Designing a minibinder for a Morella rubra TF-B3 domain-containing protein

The starting design is a 90-residue minibinder that lies against a largely loop-built surface of a TF-B3 domain-containing protein from Morella rubra.

Target: MAEAVNMNLAWGATEKVAGLADNRIYSLGLGHQCPRCLDTPNVKSGPEYLLLEKKLCDNDITESHGIYIRKEDEPKVPKANFPFFDESMQLKAMQFHRGDKYYLRGKGWKKFAREKMLDIGDTVKIFALRCQSCEEIRGCMIKAYKKVNALTFDVHG

Starting design: DDDDDDDFELYEAELRSLDGKEVLKAKAFIEKKNDKEIELIAWLIDENGNVIQQLKPLRIPKKVLEEEGKILVKLEGKRYEMTFKPEDDD

Folding the sequences together gives this model.
Amino acid sequence: MAEAVNMNLAWGATEKVAGLADNRIYSLGLGHQCPRCLDTPNVKSGPEYLLLEKKLCDNDITESHGIYIRKEDEPKVPKANFPFFDESMQLKAMQFHRGDKYYLRGKGWKKFAREKMLDIGDTVKIFALRCQSCEEIRGCMIKAYKKVNALTFDVHG
Amino acid sequence: DDDDDDDFELYEAELRSLDGKEVLKAKAFIEKKNDKEIELIAWLIDENGNVIQQLKPLRIPKKVLEEEGKILVKLEGKRYEMTFKPEDDD
């Protein structure tokens, strides 16, 4: 990146230099701009904010891509990309893929599944995290629920 | 090998103002859009890693990140050098 140092950044906001490789100054815009959301963390969630849930099947565990989203759940997937958090509010490298088929993917999903020792029959739920003030979605929270083995042996033995 | 290449790898990012007076921390995803372009999706974070501001998606040439690892950006009228490094897996 030796030539990037010589960029003359006194140029205007929408300048384009020859060669695209790339001395250009890119304009970043702000996304969500609720003043109260700037006071982090000012989100809420709860059972009513459930976006979708998936009971893990063999393909979800053995495939390398991640969790496939059922067709009927595709409308429940947010249209925009939002950060994913675990229940400790740590940002995870995962995101919905929205193509011919929808799925949740990323290195963060693989790490999450490994850390939670997820297996067939476990459930993953994804919740909206909404701004406390304006109700806009600011993120997604992923939670894992280990399957409950219905083990009842109060019989004398 | 690139058989486990995932377009949604999380990056640590830093925006260092060109006047040297300000450093902003961020996290970013990079999404492939076509053969030549990626879409950068970033969030400013505080010192504890909490997201404080989402940024609008930005298209940039793929070559910039593959060869240079940085871009020059203008945010709220101020100019920064934005650098990226892959987030540590563990």

The binder's fourth to sixth strands follow the target loop from Ile25 to Gly31, using backbone hydrogen bonds and nonpolar side chains. Its first three strands face target Pro83, Leu91 and Ala93. All structures and effects on binding here are computed estimates, untested by experiment. Changes always refer to binder residues, and the starting design is the first running best.

1. Q: What happens with Phe29Tyr, Trp43Glu, Pro61Leu and Lys63Glu? A: This variant is predicted to be severely damaging. Originally, binder Phe29, Trp43 and Pro61 touch target Ala93, Pro83 and Tyr26, respectively. The variant cannot be placed reliably, so its contacts are unknown, though a charged glutamate seems a poor partner for proline's nonpolar ring.

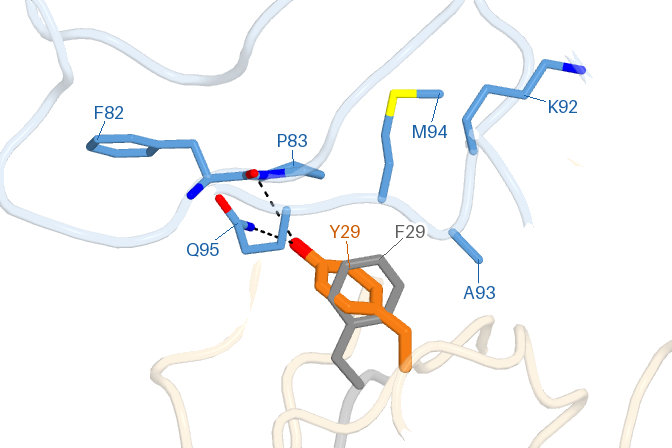
Phe29Tyr near target Pro83, Ala93 and Gln95; in the close-ups, old side chains are gray, new ones orange and target residues blue. In every panel, a dashed line is a polar contact in that particular model; a bond that most other predictions lack is treated as absent in the text.

2. Q: How do Pro61Leu, Glu68Phe, Leu75Val and Arg79Tyr fare? A: The variant is predicted to bind more weakly. Binder Pro61, Leu75 and Arg79 originally rest against target Tyr26, Leu28 and Ile25, respectively. Again the modeled placement is too uncertain to explain the result.

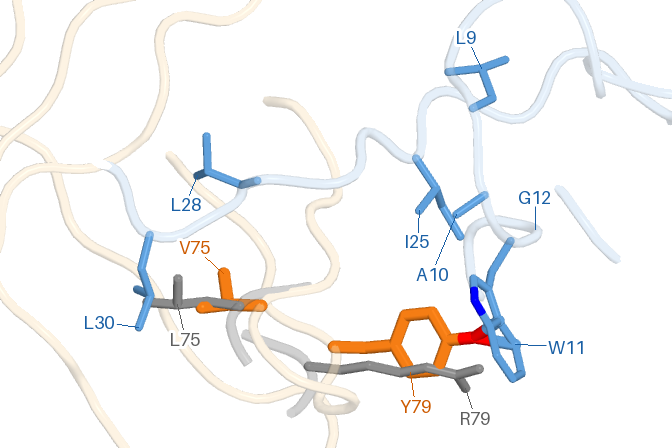
Arg79Tyr and Leu75Val near target Ile25, Leu28 and Leu30.

3. Q: What about Leu10Gln, Asp46Ser and Gln53His? A: They are predicted to be tolerated, with little net effect. Binder Gln10 keeps target Ala93 but loses Leu91, and Ser46 gives up a faint contact with target Thr40. Binder His53 stays against target Leu30 without the former hydrogen bond to the backbone of His32.

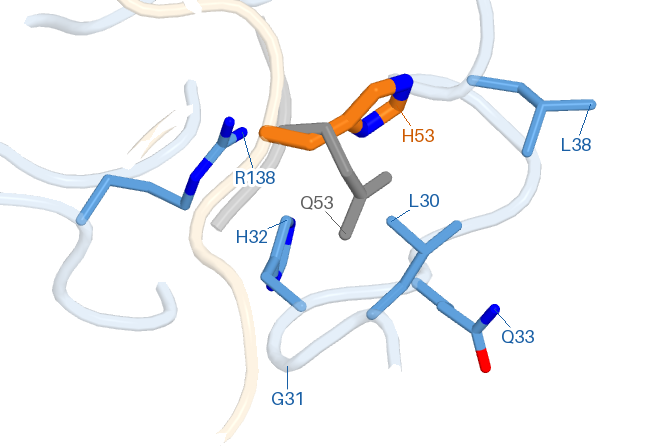
Gln53His beside target Leu30, Gly31 and His32.

4. Q: What follows from Glu9Gln, Gln53Met and Glu68Gln? A: Predicted binding is about the same. Neutralizing binder Glu9 removes its salt bridge to target Lys107, while Met53 keeps target Leu30 but loses the bond to His32. Neither polar link appears essential.

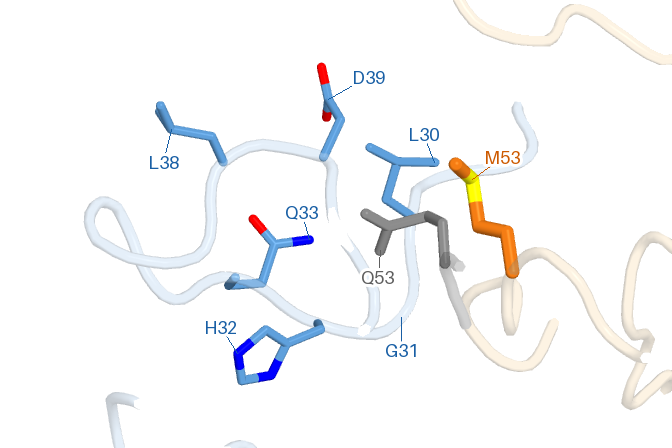
Gln53Met beside target Leu30, Gly31 and His32.

5. Q: How do Phe29Leu, Trp43Phe, Ile52Leu and Lys56Thr fare? A: The variant is expected to be a stronger binder and becomes the running best. Binder Leu29 and Phe43, on neighboring strands, keep their partners and both gain target Leu91, while Leu52 only grazes target Thr40. Binder Thr56 loses target Leu30 but adds a hydrogen bond to the backbone of Gly29. The binder repositions, with its Asp7 bonding to target Gln95 and Arg105. Smaller nonpolar side chains may nest better here, but no change can be credited alone.

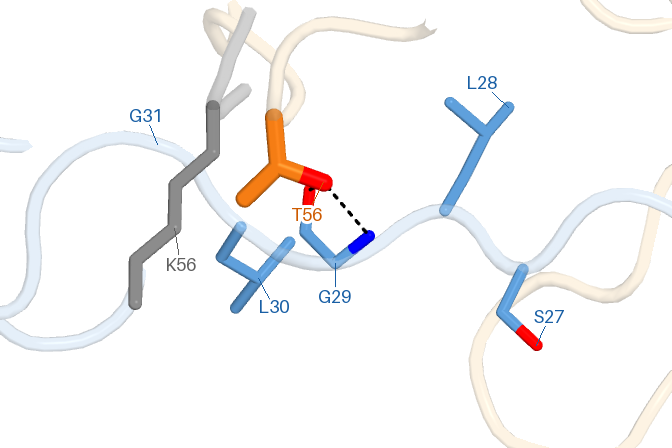
Lys56Thr beside target Leu28, Gly29 and Leu30.

6. Q: What happens with Asp7Glu, Phe8Tyr, Ile71Leu and Leu75Ala? A: This set is predicted to be damaging. Binder Tyr8 and Leu71 largely retain their partners, but the longer Glu7 loses the hydrogen bond to target Gln95 and the salt bridge to Arg105. On the binder's sixth strand, little Ala75 scarcely reaches target Leu28. Either loss could contribute.

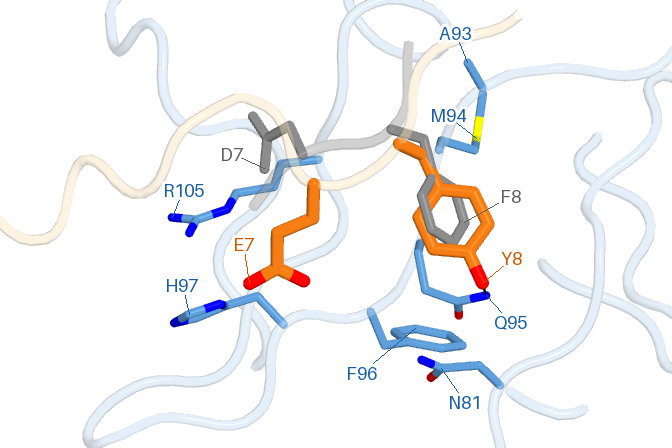
Phe8Tyr and Asp7Glu near target Ala93, Gln95 and Arg105.

7. Q: What does Lys74Ser do on the sixth strand? A: It is predicted to be tolerated, leaving binding much as before. This position bonds to target Tyr26 and Leu28 through its backbone, which serine supplies just as lysine does.

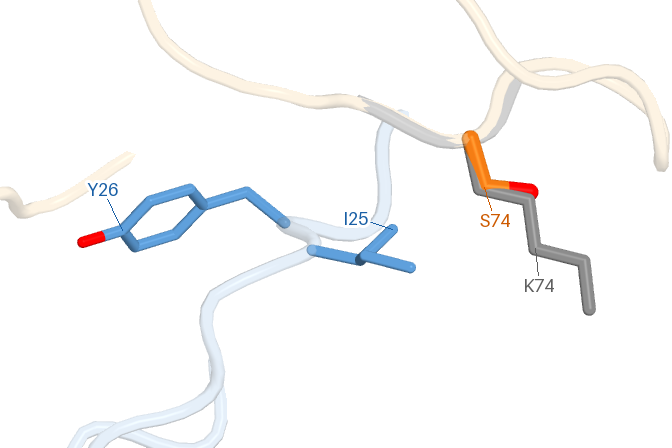
Lys74Ser near target Ile25 and Tyr26, with the old binder overlaid on the new pose.

8. Q: And Asp2Pro, near the amino terminus? A: No appreciable difference in binding is predicted. Binder Asp2 only brushes target Arg105, and proline has no lasting partner, so there is probably little to lose.

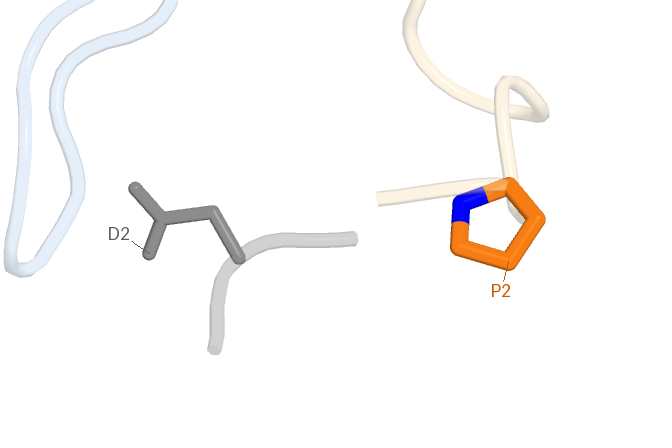
Asp2Pro, with the old binder overlaid on the new pose and no target residue near enough to draw.

9. Q: What does Val51Thr do on the fourth strand? A: This variant is predicted to bind more tightly and takes over as the running best. Threonine has valine's branched shape and keeps the contact with target Phe85. It also gains two hydrogen bonds to the backbone of target Met89, one from its own backbone and one from its hydroxyl, which plausibly explains the gain.

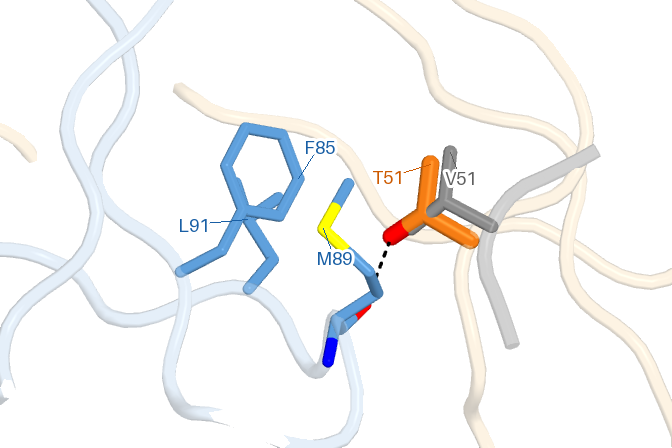
Val51Thr among target Phe85, Met89 and Leu91.

10. Q: What comes of Asp1Asn, Phe8Val and Arg79Phe? A: The variant is expected to be a much weaker binder. Binder Val8 leaves target Gln95 for Gly106 and Lys107, while Phe79 keeps target Ile25. As the binder shifts, its Asp7 also loses target Gln95 and its Leu29 loses target Leu91. The ring at binder position 8 may help hold this region in place.

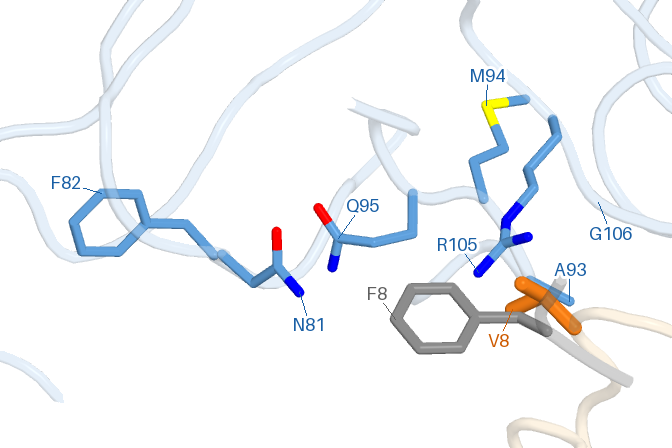
Phe8Val near target Ala93, Gln95 and Gly106.

11. Q: How does Leu10Ile fare on the first strand? A: It is predicted to be tolerated, with no clear gain. The equally nonpolar isoleucine keeps target Leu91 and adds Lys92 and Ala93. Binder Leu29 meanwhile loses target Ala93, so contacts may simply be redistributed.

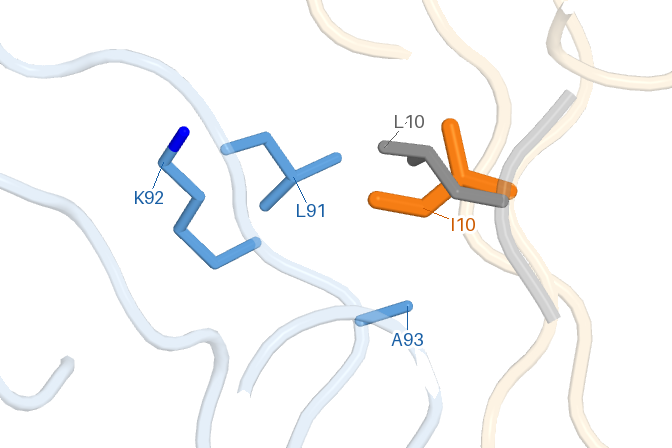
Leu10Ile beside target Leu91, Lys92 and Ala93.

12. Q: What about Asp7Glu, Phe43Tyr, Leu58Met and Leu75Met? A: Together they are predicted to be highly damaging. The binder moves, and its Glu7 lacks aspartate's bonds to target Gln95 and Arg105. Binder Met58 loses target Tyr26 and Met75 loses target Gly29, although Tyr43 keeps all its neighbors. The cause could lie in several places.

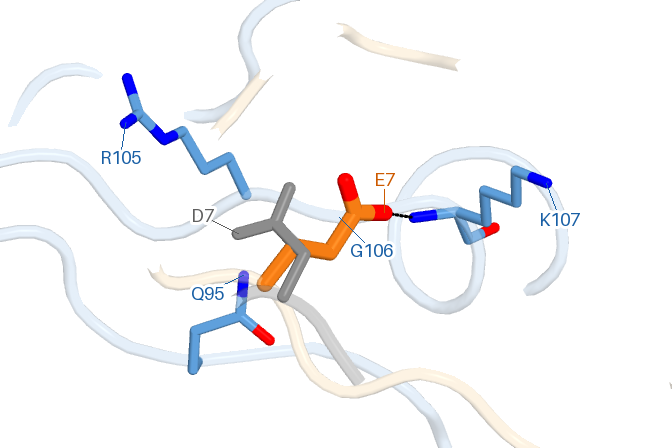
Asp7Glu near target Gln95, Arg105 and Gly106.

13. Q: What does Phe43Leu do on the third strand? A: The variant is predicted to bind far more weakly. Phenylalanine spans target Pro83, Phe85 and Leu91, whereas leucine reaches only Phe85. The binder shifts, and its Asp7 and Phe8 lose their hydrogen bonds to target Gln95. This single change suggests that the patch needs a ring's breadth as well as a nonpolar partner.

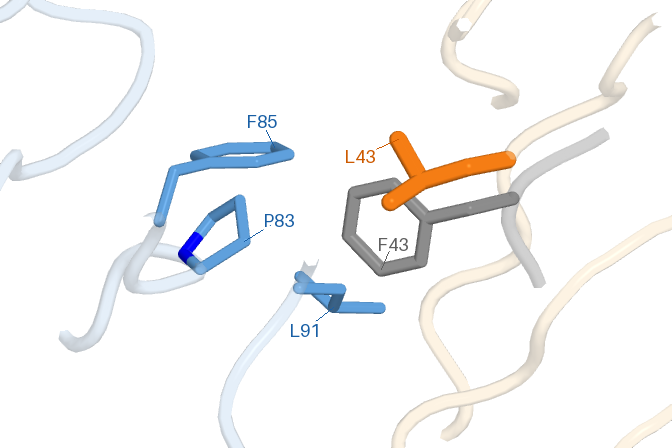
Phe43Leu facing target Pro83, Phe85 and Leu91.

14. Q: What follows from Asn50Arg, Val64Lys and Arg79Asn? A: The combination is predicted to be advantageous and becomes the running best. Binder Arg50 trades a hydrogen bond to target Gln90 for one to the backbone of Ser88, and lies along Met89. Binder Lys64 lightly meets target Asp22 and Tyr26, while Asn79 loosens from target Ile25. Arginine's long reach may help, though it is not tested alone.

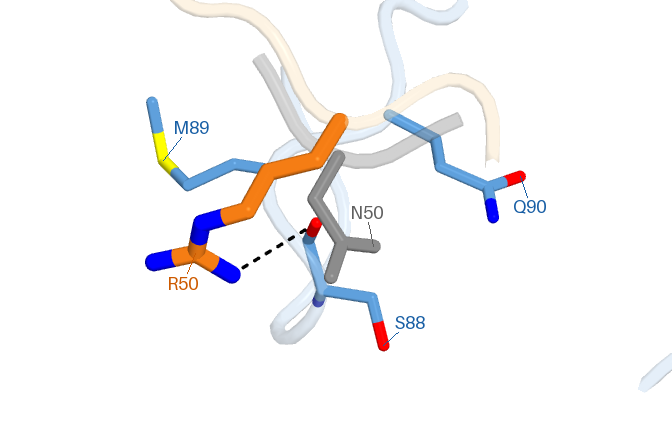
Asn50Arg beside target Ser88, Met89 and Gln90.

15. Q: How do Leu10Phe, Leu29Gln, Ile60Lys and Asp90Gly fare? A: A much weaker binder is expected. The variant adopts a different placement. Binder Phe10 still touches target Leu91, but polar Gln29 abandons target Pro83, Leu91 and Ala93, and charged Lys60 leaves target Tyr26. Losing nonpolar contacts in two regions is a plausible cause.

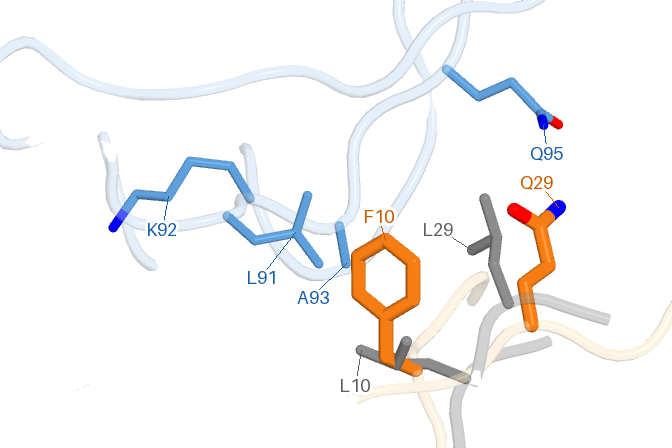
Leu10Phe and Leu29Gln near target Leu91, Ala93 and Gln95, with the old binder overlaid on the new pose.

16. Q: What happens with Glu9Asp, Gln54Asp and Lys74Arg? A: The variant is predicted to bind more weakly. Binder Asp9 and Asp54 form salt bridges with target Lys107 and Arg138, respectively, and Arg74 keeps its backbone bonds. However, binder Asp3 loses target Arg105 and binder Asp7 loses target Gln95, which may outweigh the new charge pairs.

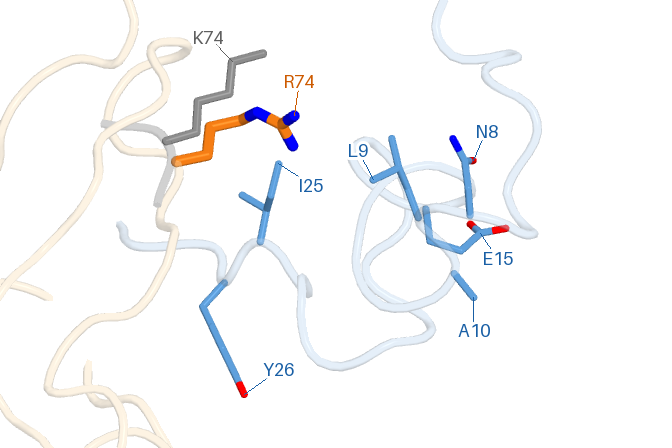
Lys74Arg near target Glu15, Ile25 and Tyr26.

The best design overall is variant 14, which carries Phe29Leu, Trp43Phe, Asn50Arg, Val51Thr, Ile52Leu, Lys56Thr, Val64Lys and Arg79Asn. It is predicted to bind far more tightly than the start, with a confidently modeled interface.

Final design: DDDDDDDFELYEAELRSLDGKEVLKAKALIEKKNDKEIELIAFLIDENGRTLQQLTPLRIPKKKLEEEGKILVKLEGKNYEMTFKPEDDD

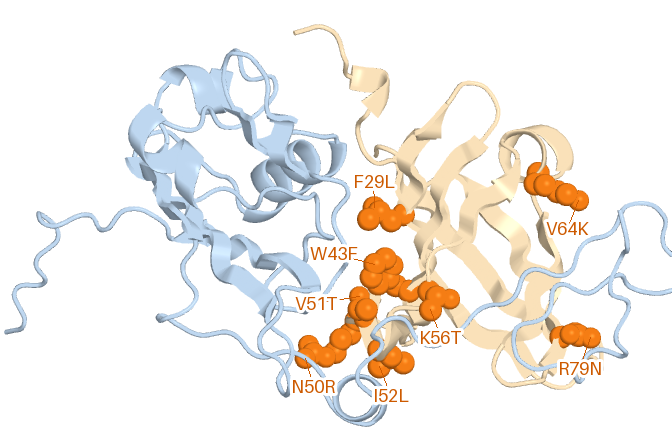
The final complex, with the target pale blue, the binder pale orange and side chains that differ from the start as orange spheres.

What does this target want? The predictions favor nonpolar cover for target Pro83, Phe85, Leu91 and Ala93, supplied by binder Phe43 and Leu29. Beside them, they favor threonine at binder position 51, bonding to the backbone of target Met89, and possibly arginine at 50. Along target Ile25 to Gly31, the favored design makes backbone bonds through binder positions 54, 56, 72 and 74, and sets binder Leu58, Ile60 and Leu75 against target Tyr26 and Leu28. Binder Asp7 and Phe8 hold target Gln95, with the aspartate also pairing with target Arg105.

The clearest change to avoid is leucine at binder position 43. Glutamate at 7, valine at 8, glutamine at 29, lysine at 60 and smaller residues at 75 are also suspect, though each appears only alongside other changes. Extra salt bridges are no guarantee of tighter predicted binding.